Q: The target is a bacterial PemK-like protein, with this sequence: MAIVGQIVLFKFPQTNLAIGKLRPALLIKPLINNYDDWLVWMISTKTGQELTGIDEIITPNDQDFKQTGLKSESVFRVSRLAVVSEKILLGKIGEISTERLERIKINLANWILSN

The starting minibinder is: SPYESLSKEELDKALARALVDILLGGPKEEAGERALAAINRVLAEKFAKKTDTKDIVAYEYKVRGFSFFLPAPVNQ

A: All structures and binding outcomes discussed here are computed, and none is measured.

Q: For the first round, I'm tempted to drop the binder substitution Ser67→Glu. Would I miss a better binder?

A: No, predicted binding is about the same. Ser67, on the binder's third strand, only grazes target Ser79 and Arg80. Glutamate makes a backbone hydrogen bond with the former and a salt bridge with the latter, perhaps gaining little more than it costs to shed water. The starting sequence remains the working design.

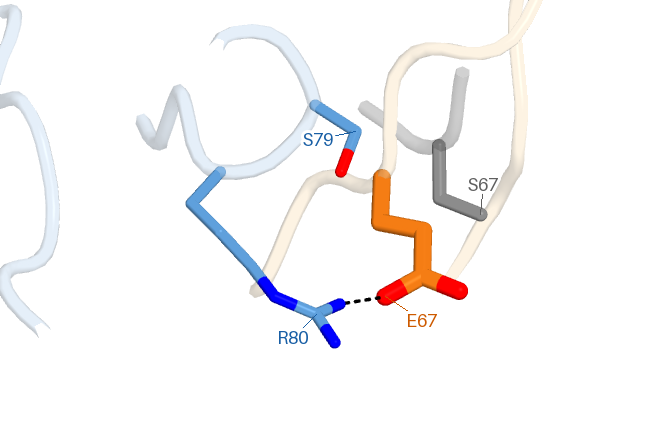
Ser67→Glu beside target Ser79 and Arg80, with the old side chain gray, the new one orange and target residues blue. Dashes in these pictures mark polar contacts in a single prediction; the text counts only contacts that most of the models share.

Q: Is it fair to say that Glu29→Gln outperforms the working design?

A: No, it is predicted to be on par, so it is not kept. On the second helix, binder Glu29 forms a salt bridge with target Lys29. Neutral glutamine instead hydrogen-bonds to the backbone of target Pro30 and touches Ile32, and the pose shifts. The exchange appears roughly even.

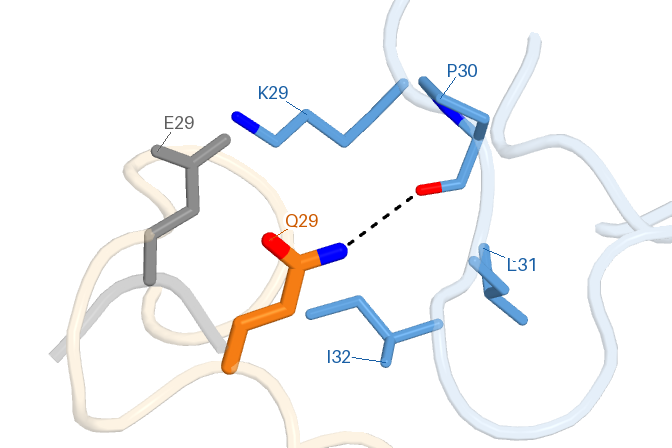
Glu29→Gln with target Lys29, Pro30, Leu31 and Ile32.

Q: Is Leu19→Tyr/Val74→Ala predicted to strengthen or weaken binding?

A: To weaken it greatly. Binder Leu19, on the first helix, rests against target Leu39 and Ile112, while the binder's loop residue Val74 only brushes target Ser85 and Ile88. The variant cannot be placed reliably. Tyrosine may be too bulky for that nonpolar patch, but the two effects cannot be separated.

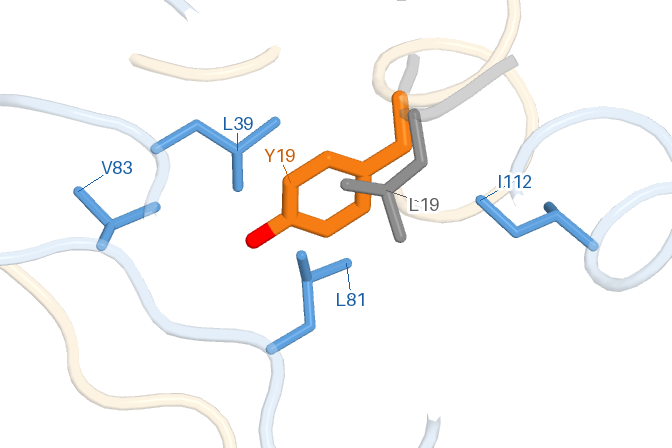
Leu19→Tyr with target Leu39, Leu81, Val83 and Ile112.

Q: What would you expect Val20→Thr/Phe66→Trp to do to binding, if anything?

A: The prediction is weaker binding. Val20, on the binder's first helix, meets target Ile112 and Leu113, and Phe66, on its third strand, meets target Ser79, Trp111 and Ile112. No dependable pose emerges for the variant. A hydroxyl among nonpolar groups, an oversized ring, or both could be responsible.

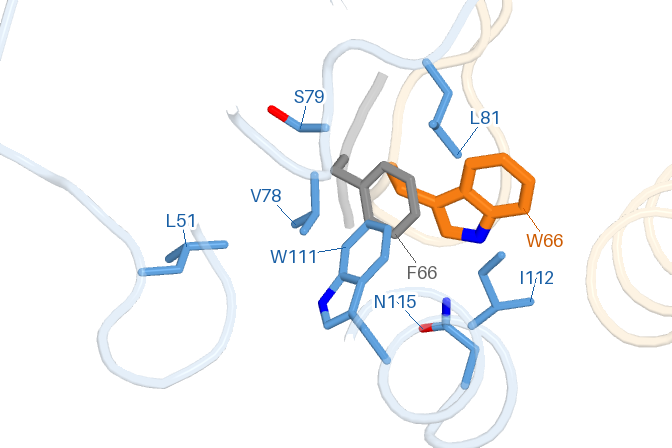
Phe66→Trp with target residues including Ser79, Leu81, Trp111 and Ile112.

Q: If we make Phe66→Met, do we lose affinity?

A: No, predicted affinity holds. Methionine keeps the contact with target Ile112 and trades Ser79 and Trp111 for Leu81. This suggests that a flexible nonpolar chain can stand in for the aromatic ring. With no gain, the working design stays as it is.

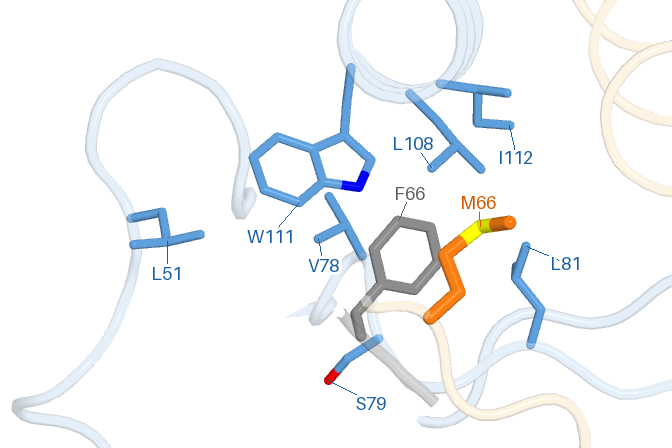
Phe66→Met with target residues including Ser79, Leu81, Trp111 and Ile112.

Q: Would skipping Glu29→Gln/Leu36→Pro mean missing a better binder?

A: No, drop it, as predicted binding falls steeply. Binder Leu36 lies on the second helix against target Leu31 and Leu39, and the variant has no trustworthy placement. Since Glu29→Gln alone is neutral despite losing its salt bridge, proline is the likely cause. It lacks the backbone hydrogen that a helix needs and removes leucine's reach.

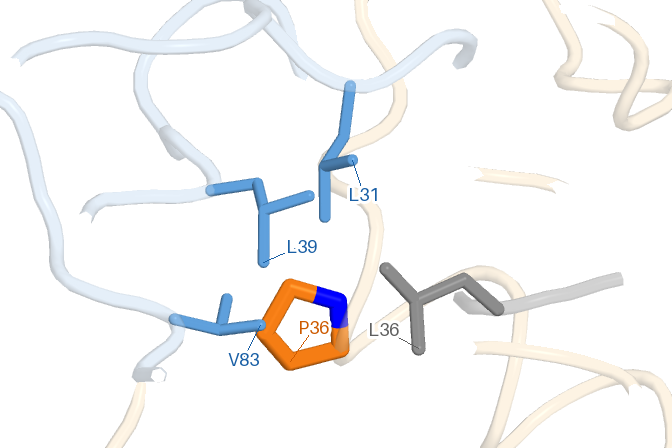
Leu36→Pro laid onto the earlier design's pose, with target Leu31, Leu39 and Val83.

Q: Does Leu23→Asp outperform the working design?

A: No, it is predicted to do far worse. Leu23, on the binder's first helix, nestles against Lys105, Leu108 and Ala109 of a target helix. With aspartate, the binder's position is uncertain. Burying a short, charged side chain there is probably costly, even with a lysine nearby.

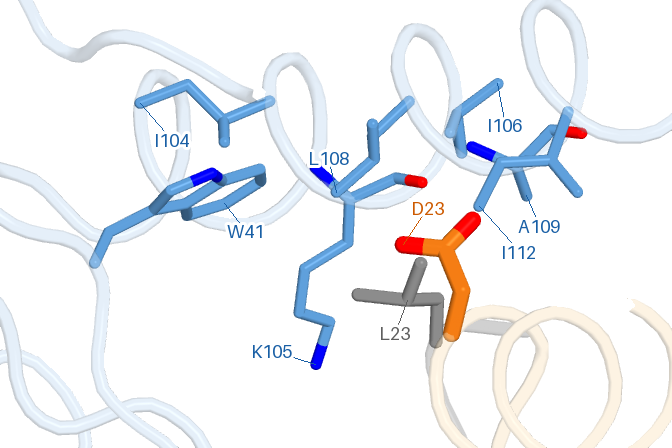
Leu23→Asp laid onto the earlier design's pose, with target residues including Trp41, Lys105, Leu108 and Ala109.

Q: Should Arg64→Tyr strengthen or weaken binding?

A: Neither, as modelled binding stays about level. From a binder loop, Arg64 hydrogen-bonds to the backbone of target Ile112 and Asn115. Tyrosine loses those bonds but still leans on Asn115, so they seem dispensable. The substitution is not carried forward.

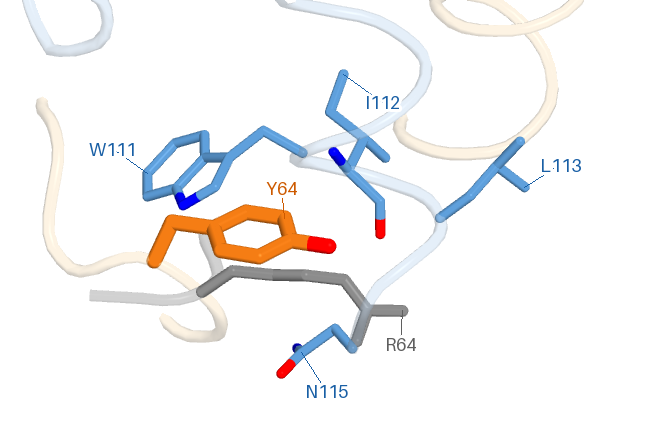
Arg64→Tyr with target Trp111, Ile112, Leu113 and Asn115.

Q: What do you expect from Thr51→Tyr/Arg64→Lys?

A: Essentially no change in predicted binding, so neither is kept. Lysine, also long and positive, reproduces arginine's hydrogen bonds to the target backbone. Thr51, on the binder's first strand, has no consistent target contact, and tyrosine there only skims target Pro13.

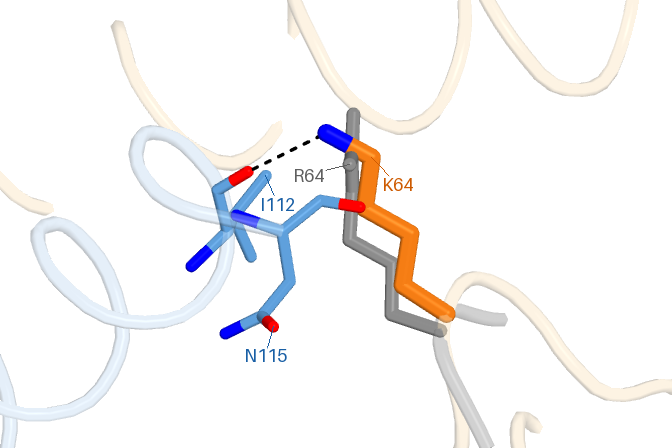
Arg64→Lys with target Ile112 and Asn115.

Q: If this round makes Glu33→Leu, does affinity fall?

A: No, predicted affinity rises greatly, and this becomes the working design. On the second helix, binder Glu33 touches target Ile32 and forms a salt bridge with Lys29. Leucine keeps only the Ile32 contact, but a nonpolar side chain plausibly suits that neighbor better than a charge does. Contacts also appear elsewhere: binder Leu23, Leu36 and Ala58 reach target Trp41, Val83 and Phe12, respectively, which suggests a closer overall fit.

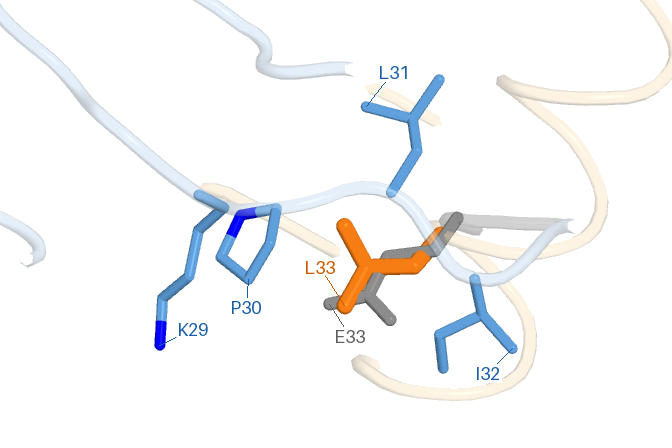
Glu33→Leu with target Lys29, Pro30, Leu31 and Ile32.

Q: With Leu33 in place, would I miss a better binder by leaving out Arg34→Thr?

A: No, leave it out, because predicted binding declines. Arg34, next along the binder's helix, lies against target Ile32, which threonine hardly reaches. Arginine's long hydrocarbon stem may be what matters. The contacts gained in the previous round also disappear, although the third strand picks up others.

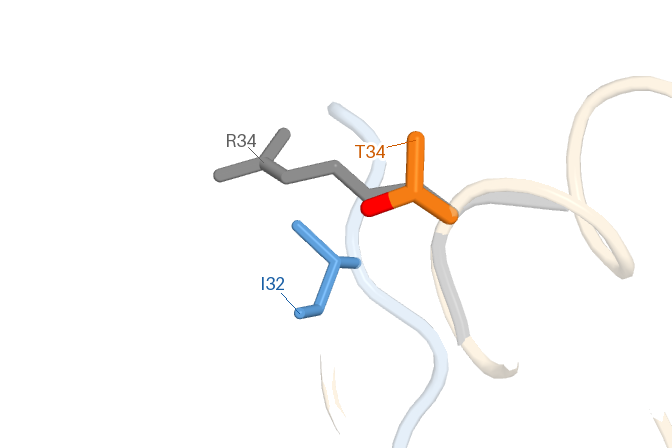
Arg34→Thr with target Ile32.

Q: Is it accurate to say that Phe68→Leu beats the working design?

A: No, their computed binding is comparable, and Phe68 stays. This third-strand residue contacts target Leu81 and Val83, whereas leucine contacts Leu81 and Ala82. Binder Phe69 also gains a backbone hydrogen bond with target Val83. Either nonpolar side chain seems adequate.

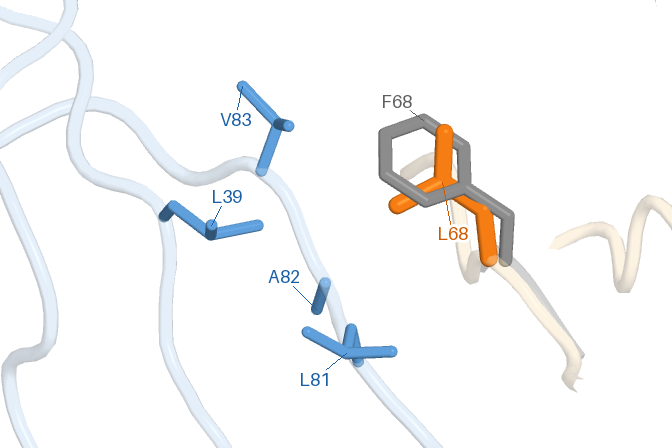
Phe68→Leu with target Leu39, Leu81, Ala82 and Val83.

Q: Which way is Phe66→Leu/Leu70→Arg predicted to move binding?

A: It is predicted to strengthen it greatly, and both substitutions join the working design. Binder Phe66 touches target Ser79, Leu81 and Ile112 going into this round. Leucine keeps those and adds Leu108 and Trp111, perhaps because its branched shape fits better. Along the same strand, binder Leu70 has no lasting target contact, while arginine forms a salt bridge with target Asp37. Neither substitution appears alone, so the credit belongs to the pair.

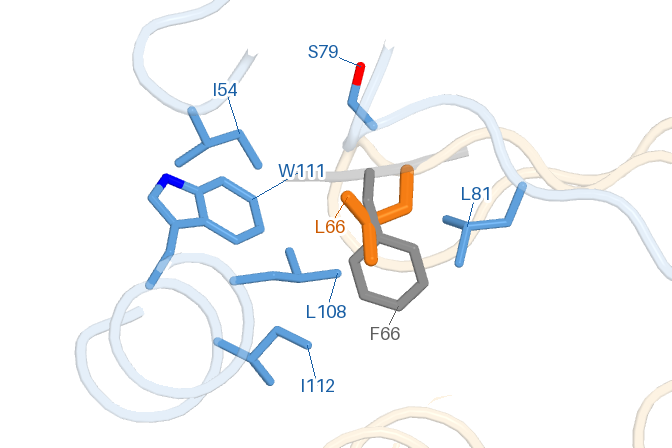
Phe66→Leu with target residues including Ser79, Leu81, Leu108, Trp111 and Ile112.

Q: What effect, if any, would you expect from Leu19→Gly?

A: I would expect much weaker binding. Binder Leu19 now sits against target Leu81 and Ile112, and the glycine variant yields no reliable pose. Removing the side chain probably leaves a cavity and may loosen the first helix, so leucine stays.

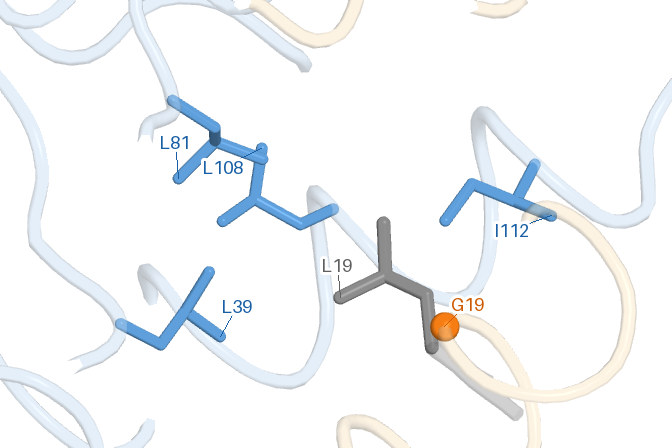
Leu19→Gly with target Leu39, Leu81, Leu108 and Ile112.

Q: Do we lose affinity with Thr51→Phe?

A: Yes, predicted affinity drops sharply. In the current working design, Thr51 touches target Pro13, and so does phenylalanine. Elsewhere, binder Thr53 loses its hydrogen bond to the backbone of target Gly20, and binder Leu23 loses target Trp41. The ring may disturb how this design seats, but the contacts do not fully explain the loss, and similarly bulky tyrosine is tolerated alongside Arg64→Lys in the starting design.

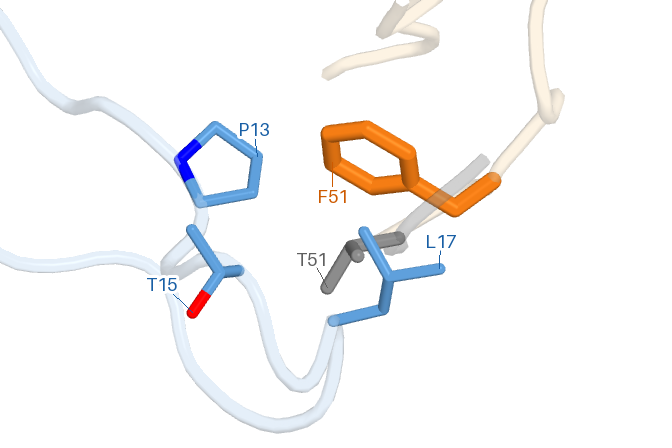
Thr51→Phe with target Pro13, Thr15 and Leu17.

Q: If I set aside Ala58→Gln/Leu66→His, am I passing over a better binder?

A: No, its predicted binding is far weaker. Ala58, on the binder's second strand, fits against target Phe12 and Pro13, while binder Leu66 occupies the patch around target Leu81 and Ile112. Neither replacement holds a steady target contact, and the pose shifts. Both bring polar groups to nonpolar surfaces, so either could be responsible.

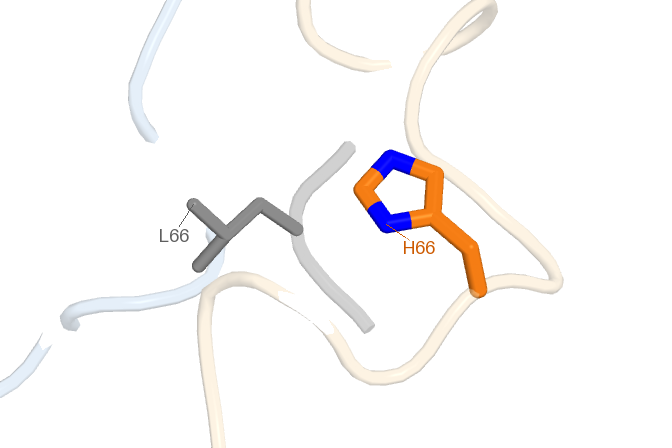
Leu66→His with the old binder laid onto the new pose and no target residue drawn.

Q: Which design ranks highest overall?

A: The one carrying Glu33→Leu/Phe66→Leu/Leu70→Arg, which has a confidently modelled interface and is predicted to bind far better than the start. Its sequence is: SPYESLSKEELDKALARALVDILLGGPKEEAGLRALAAINRVLAEKFAKKTDTKDIVAYEYKVRGLSFFRPAPVNQ

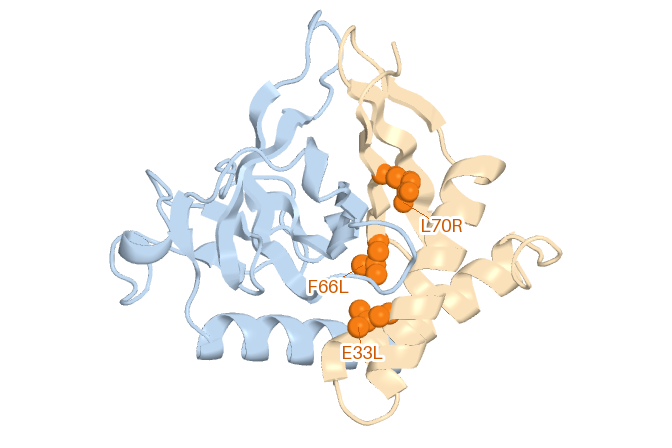
The whole final complex, with the target pale blue, the binder pale orange and the side chains that differ from the start as orange spheres.

Q: What does this target want from a binder?

A: The predictions favor nonpolar side chains of the right size. Binder Leu19, Val20, Leu23 and Leu66 cover the patch around target Leu81, Leu108 and Ile112. Binder Leu33, Leu36 and the long Arg34 cover the target loop at Leu31 and Ile32. The binder's third strand pairs with the target backbone through Ser67 and Phe69, accepts phenylalanine or leucine at 68, and places Arg70, favored together with Leu66, by target Asp37. Near target Phe12 and Pro13, the best design keeps the small Thr51 and Ala58.

The substitutions at binder positions 29, 64 and 67 make little predicted difference, so a salt bridge or hydrogen bond is no guarantee of a gain. The predictions argue against negative charge at 23 or 33, glycine at 19, threonine at 34 and phenylalanine at 51. Less directly, paired substitutions count against proline at 36, extra bulk at 19 or 66, and polar groups at 20, 58 or 66.